Nanobody substitutions against Replication factor A protein 3

The target was Replication factor A protein 3: MAEASSNPRVSAQYLDAYVGRNVILVGKVTQLRGDTAIIDSDGPVTAVLDRDAHLNNGSGAQVIGKVNPDLSIKVLTSRDLGPDVDFKLASAVVEATQNFKPLFVYEGN

The starting nanobody, numbered sequentially rather than by an antibody scheme, was: QLQLVESGGGLVQAGGSMRLSCAASRNIEYDSVGWHRQAPGKQRELVAKIVWEYIYSADSVKGRFTISRDNTKNTVYLQMNSLKVEDTAVYYCAAFIFKDDEYYWGQGTQVTVSS

Structure prediction before any mutation:
Amino acid sequence: MAEASSNPRVSAQYLDAYVGRNVILVGKVTQLRGDTAIIDSDGPVTAVLDRDAHLNNGSGAQVIGKVNPDLSIKVLTSRDLGPDVDFKLASAVVEATQNFKPLFVYEGN
Amino acid sequence: QLQLVESGGGLVQAGGSMRLSCAASRNIEYDSVGWHRQAPGKQRELVAKIVWEYIYSADSVKGRFTISRDNTKNTVYLQMNSLKVEDTAVYYCAAFIFKDDEYYWGQGTQVTVSS
Repeated sequence: MAEASSNPRVSAQYLDAYVGRNVILVGKVTQLRGDTAIIDSDGPVTAVLDRDAHLNNGSGAQVIGKVNPDLSIKVLTSRDLGPDVDFKLASAVVEATQNFKPLFVYEGN
Repeated sequence: QLQLVESGGGLVQAGGSMRLSCAASRNIEYDSVGWHRQAPGKQRELVAKIVWEYIYSADSVKGRFTISRDNTKNTVYLQMNSLKVEDTAVYYCAAFIFKDDEYYWGQGTQVTVSS
């Protein structure tokens, strides 16, 4: 079966390899001002939010968006994950994704 | 609309220091402002940026380059110490203005590090 490509899961340290591409990032919102957030995902990440974002300072967030040249993410979609996110698990998923890219980044027919 | 003007580039010996300045035509206190560089034959890369109190520096320059901002002058600085020949590049000031949802780039300033 042909499979659709999926957006890679990343944390702060991997962003420079994905400039110009859409990524998935999960982390804790540590600062939130207007439509800009700092999300801690094994390091601070700047997220540029759209008007529809409903993130909360101190809570977990999932963002999907395009990596800018300054390694910020232009967010297309965001979701508040609430206060009880297992960030160690989220980090482990990123490491599995990044260490086994051929298994998780697939272009089929 | 934003204009960014770099200054301070030039020729410097390896091991030396240099400070780049980027003057903005309006207040950039709450925006993302930083420095990128492009060496001949290479892709442009982020060197350092500042957003609010958050500072990022590329691993290749950590401990040697320091970004700072003087909001009373709408100016961002890059202090470059312990310069290496590999630091030779055109350095560009860049800002992402959140209200505009746009990137603005300066014209660039040449930094040449001689051995």

All structures and outcomes here were computed, not measured experimentally.

The first design, S57L in CDR2, was predicted to be an affinity-neutral change. Neither serine nor leucine made lasting contact with the target, so the added hydrophobic surface presumably had nothing to bury against. The starting sequence remained the parent.

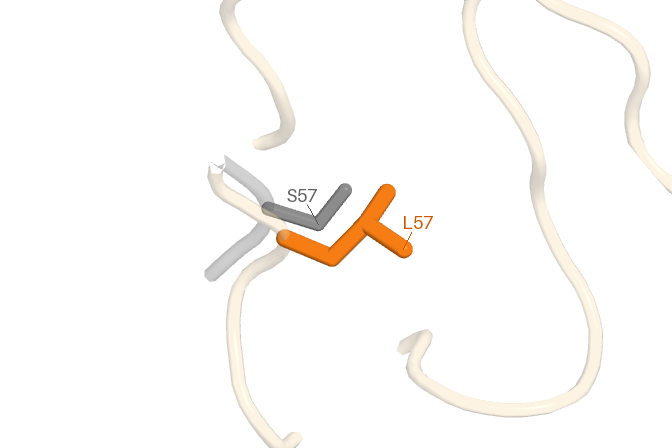
Close-up of S57L, with the old side chain gray and the new one orange; target residues, blue in other close-ups, are too distant to be drawn. Only one of the repeated predictions is pictured each time, with dashes for its possible hydrogen bonds; some don't hold up in repeat predictions, and the text doesn't count them.

F98R, in CDR3, had essentially no effect on modelled binding. Phenylalanine had rested against target T36 and V48, whereas arginine lay against target D35 and formed a salt bridge with it. Binder Y56 also lost its contact with target L71. The new charge pair may have roughly offset the lost packing, and the parent kept F98.

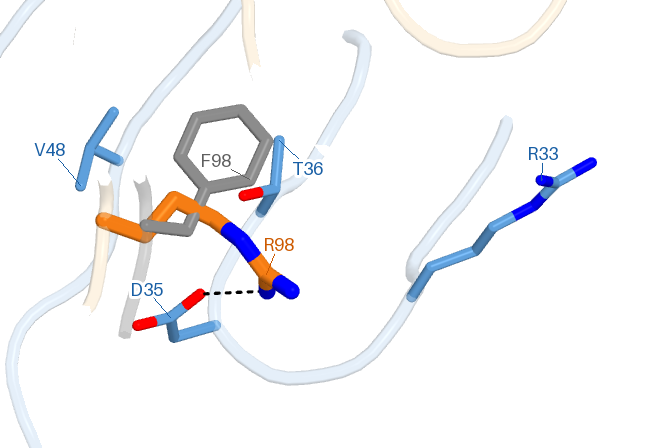
F98R with target R33, D35, T36 and V48.

Next came F96L in CDR3, and the predicted outcome was a gain of affinity. The phenylalanine had packed against target V48, while leucine only grazed target V48, N68, D70 and S72. Such light contacts do not explain the gain by themselves, though a smaller, still hydrophobic side chain may have fitted the space more easily. This design became the parent.

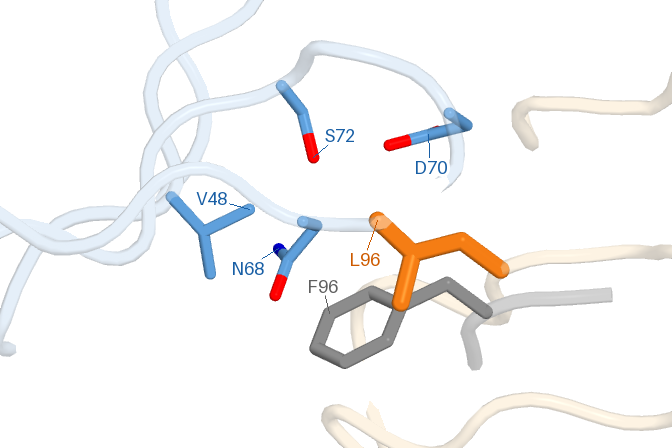
F96L with target V48, N68, D70 and S72.

W52F, in CDR2, probably impaired binding, going by the prediction. Tryptophan had spanned Q31, R33, T36 and I38 on the target's strands, but phenylalanine reached only R33 and T36. A single ring was apparently too small to cover the patch under the indole, and W52 stayed.

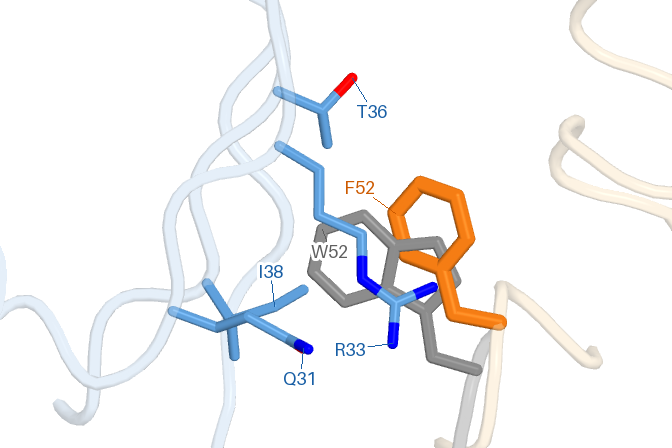
W52F with target Q31, R33, T36 and I38.

With K49N in CDR2, binding rose sharply, per the model. Lysine had leaned on target loop residue D70 and hydrogen-bonded to its backbone, whereas asparagine hardly reached that residue. Elsewhere, binder Y54 gained packing against target Q31. Removing a long, charged side chain may have eased crowding or the cost of shedding water, letting CDR2 settle against the target. The new parent carried F96L and K49N.

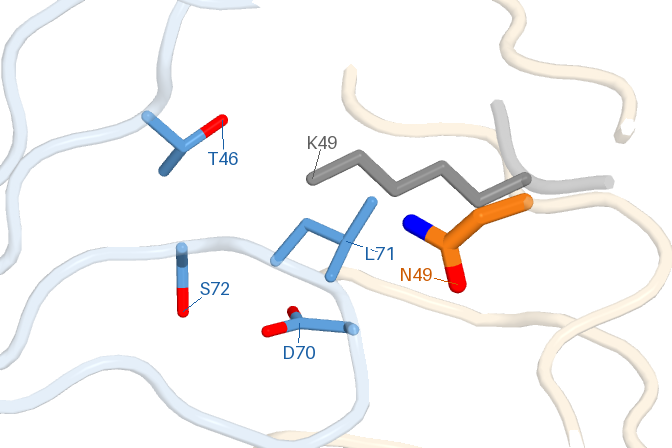
K49N with target T46, D70, L71 and S72.

The F98S substitution in CDR3 was computed to be strongly affinity-reducing. In this parent the ring covered target T36, T46 and V48, whose methyl groups offer a nonpolar surface. Serine merely brushed T36 and, unlike the earlier arginine, seemed to supply nothing in exchange for the lost packing. It was not kept.

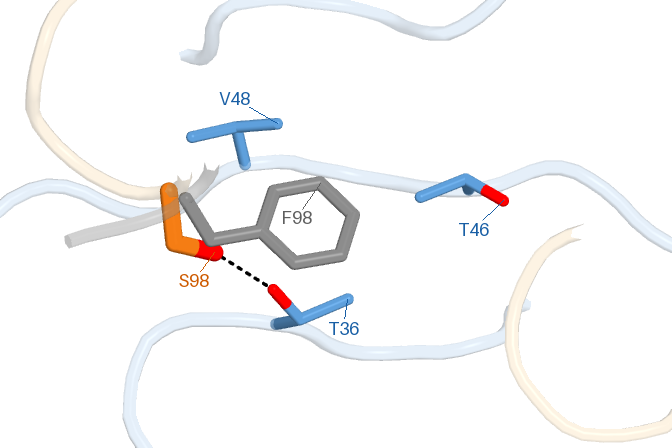
F98S with target T36, T46 and V48.

D101K, in CDR3, left predicted binding about the same. Aspartate had formed a salt bridge with target K74, while lysine paired with target D35 and hydrogen-bonded to the backbone of target L49. With partners of both charges in reach, the reversal likely traded one interaction for another of similar worth. The parent retained D101.

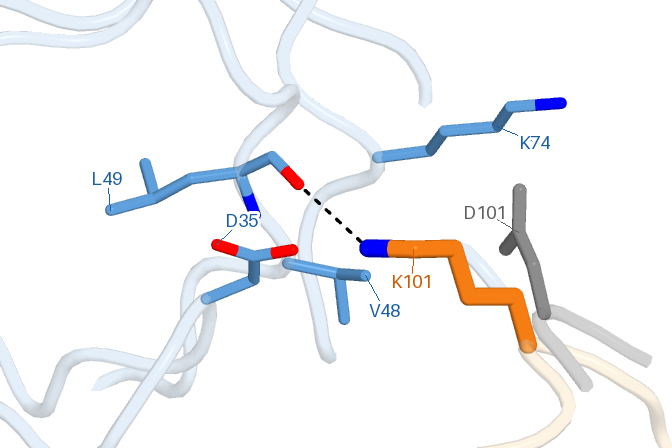
D101K with target D35, V48, L49 and K74.

For E53T in CDR2, the predicted outcome was a large loss of affinity. Glutamate had hydrogen-bonded to target Q31, but the shorter threonine found no stable partner, and neighbouring binder Y54 stopped packing against Q31 too. The glutamate's reach may therefore have helped hold this whole stretch of CDR2 in place. E53 stayed.

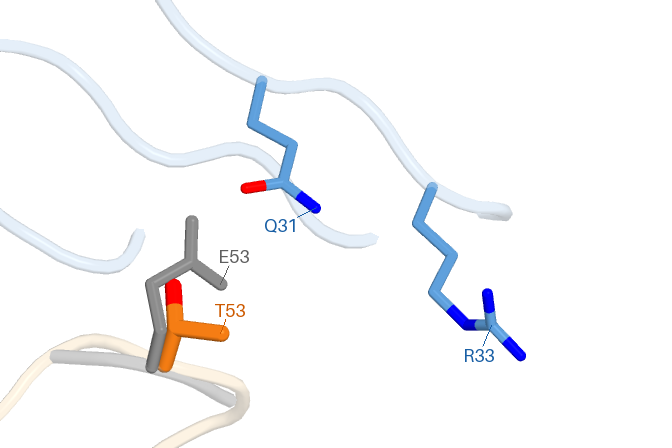
E53T with target Q31 and R33.

Y103F, in CDR3, probably improved binding, according to the model. Tyrosine had lain against target P69 and D70 and hydrogen-bonded to the D70 backbone. Phenylalanine gave up that bond but packed against target N68 as well as P69 and D70. A partly buried hydroxyl can cost more in desolvation than its bond repays, which may have applied here. Y103F joined F96L and K49N in the parent.

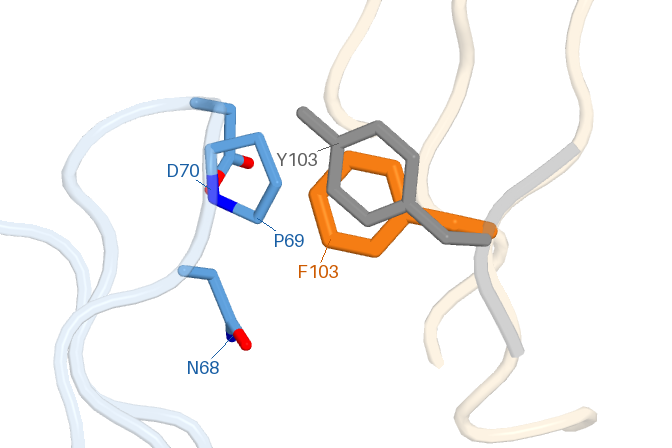
Y103F with target N68, P69 and D70.

When L96S was tried in CDR3, modelled binding dropped steeply. Of leucine's glancing contacts with target V48, N68, D70 and S72, serine kept only the one with D70. Taken with the phenylalanine result, this suggested a space best filled by a medium-sized hydrophobic residue, even one that touched the target lightly. L96 was retained.

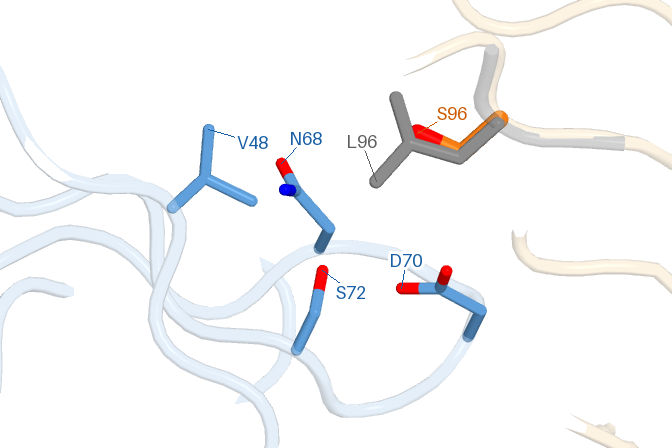
L96S with target V48, N68, D70 and S72.

The F98Y variant in CDR3 was an affinity-reducing change in the prediction. Tyrosine preserved the packing against target T36 and V48 but lost that against T46. Its hydroxyl may have nudged the ring out of position without gaining anything like arginine's salt bridge. The setback was smaller than with serine, and the parent was unchanged.

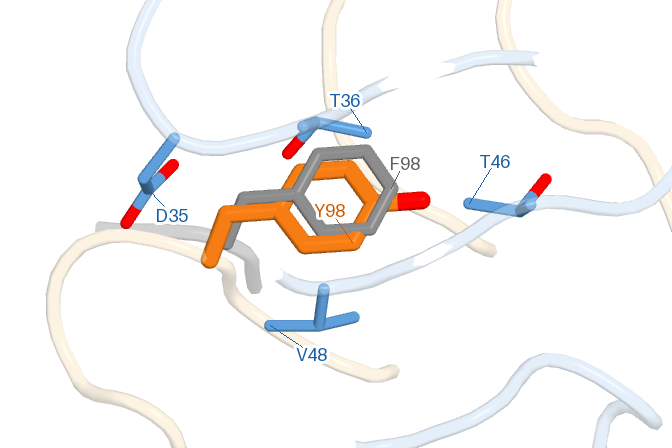
F98Y with target D35, T36, T46 and V48.

E53L, in CDR2, greatly weakened predicted binding. The variant could not be placed reliably on the target, so its contacts were unknown. A leucine side chain cannot make glutamate's hydrogen bond to target Q31, and, as with threonine, losing that bond was a plausible cause. The design was discarded.

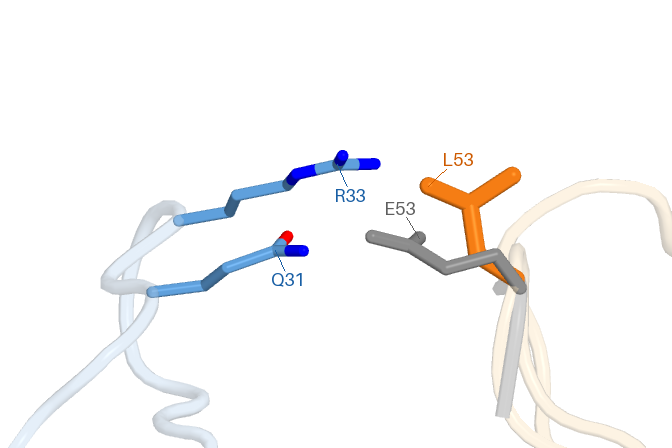
E53L laid onto the parent's pose, with target Q31 and R33.

Next came F103V in CDR3, with a large loss of affinity as the predicted outcome. The parent's ring had stretched across target N68, P69 and D70, whereas the valine design yielded no trustworthy binding arrangement. Hydrophobicity without the ring's reach and flat face was apparently insufficient, and F103 stayed.

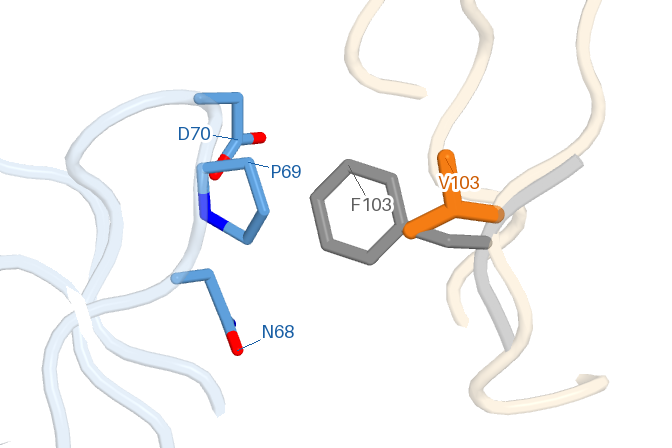
F103V with target N68, P69 and D70.

F103T was expected to impair binding severely. Threonine held no consistent contact with the target, abandoning the N68, P69 and D70 surface that phenylalanine had covered. Like valine, it is short and branched near the backbone, which pointed to size and shape more than polarity as the problem. It was not carried forward.

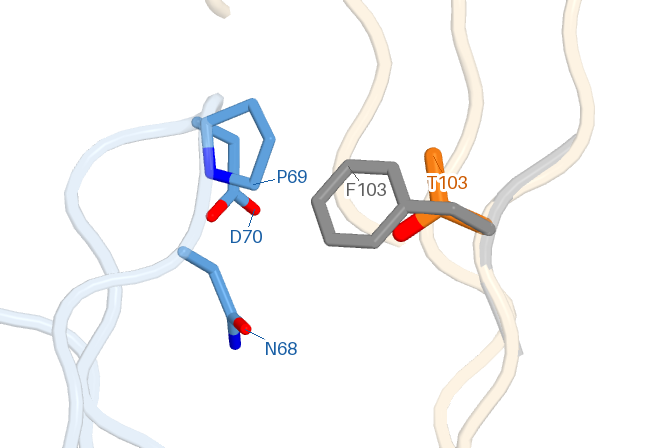
F103T with target N68, P69 and D70.

With E102P in CDR3, binding fell sharply, per the model. Neither glutamate nor proline engaged the target persistently, but binder framework residue W105 lost its packing against target P69. The effect was probably indirect, since proline restricts the backbone and removes an amide hydrogen, which could have distorted the end of CDR3. The parent kept E102.

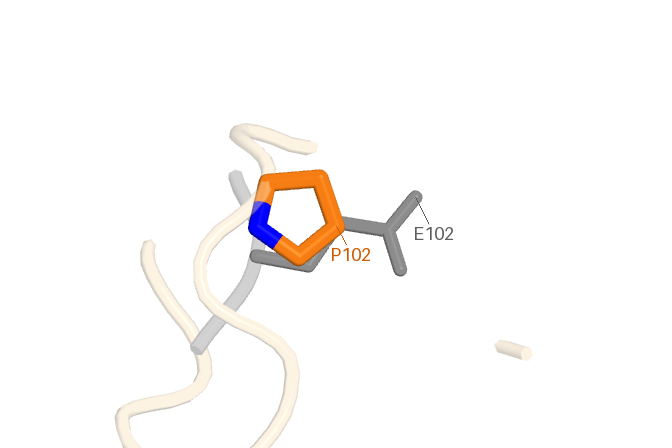
E102P, with no target residue near enough to be drawn.

The F103P substitution in CDR3 was predicted to be strongly affinity-reducing. No dependable placement on the target emerged. Proline likely could not replace the aromatic contact with target N68, P69 and D70, and it may also have bent the binder's backbone. The parent again stayed as it was.

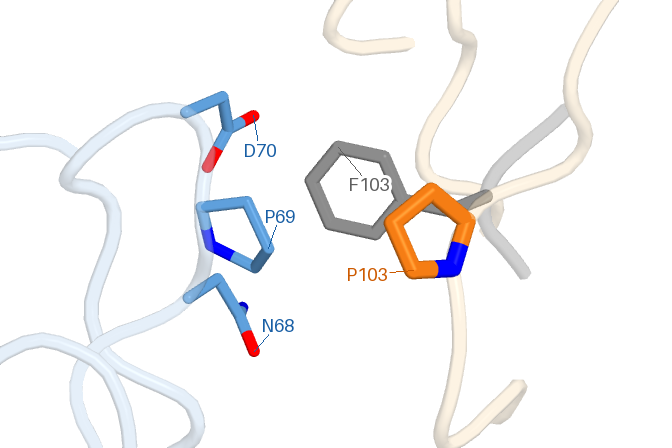
F103P with target N68, P69 and D70.

The best design overall combined K49N, F96L and Y103F. It ranked far above the start, and its interface was predicted with confidence.

Its sequence was: QLQLVESGGGLVQAGGSMRLSCAASRNIEYDSVGWHRQAPGKQRELVANIVWEYIYSADSVKGRFTISRDNTKNTVYLQMNSLKVEDTAVYYCAALIFKDDEFYWGQGTQVTVSS

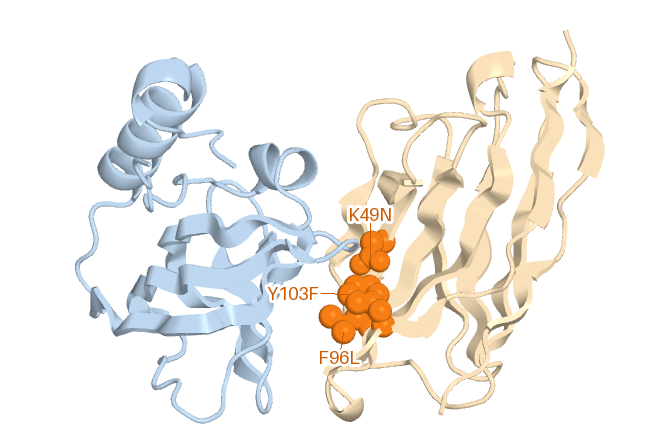
The whole final complex, with the target pale blue, the binder pale orange and the side chains that differ from the start as orange spheres.

Taken together, the predictions favored a binder that covered both the target's strands and its P69–D70 loop. In CDR2, that meant the broad ring of W52 over target Q31, R33, T36 and I38, with a long hydrogen-bonding glutamate at binder position 53 reaching target Q31. Binder Y54 added contacts with target Q31, I38 and P44. Asparagine was much preferred to lysine at binder position 49, despite the nearby acidic target D70.

In CDR3, the predictions favored a medium-sized hydrophobic leucine at 96, phenylalanine at 98 over target T36, T46 and V48, and phenylalanine at 103 over target N68, P69 and D70. Arginine at 98 and lysine at 101 were each tolerated, pairing with target D35, but brought no advantage. Binder S32, H36, L46, Y56 and W105 also met the target between P69 and L71, although they were never varied.

The changes to avoid, by these predictions, were a smaller ring at binder position 52, threonine or leucine at 53, serine at 96 or 98, short branched residues at 103, and proline at 102 or 103. At both 98 and 103, the plain phenyl ring was favored over tyrosine.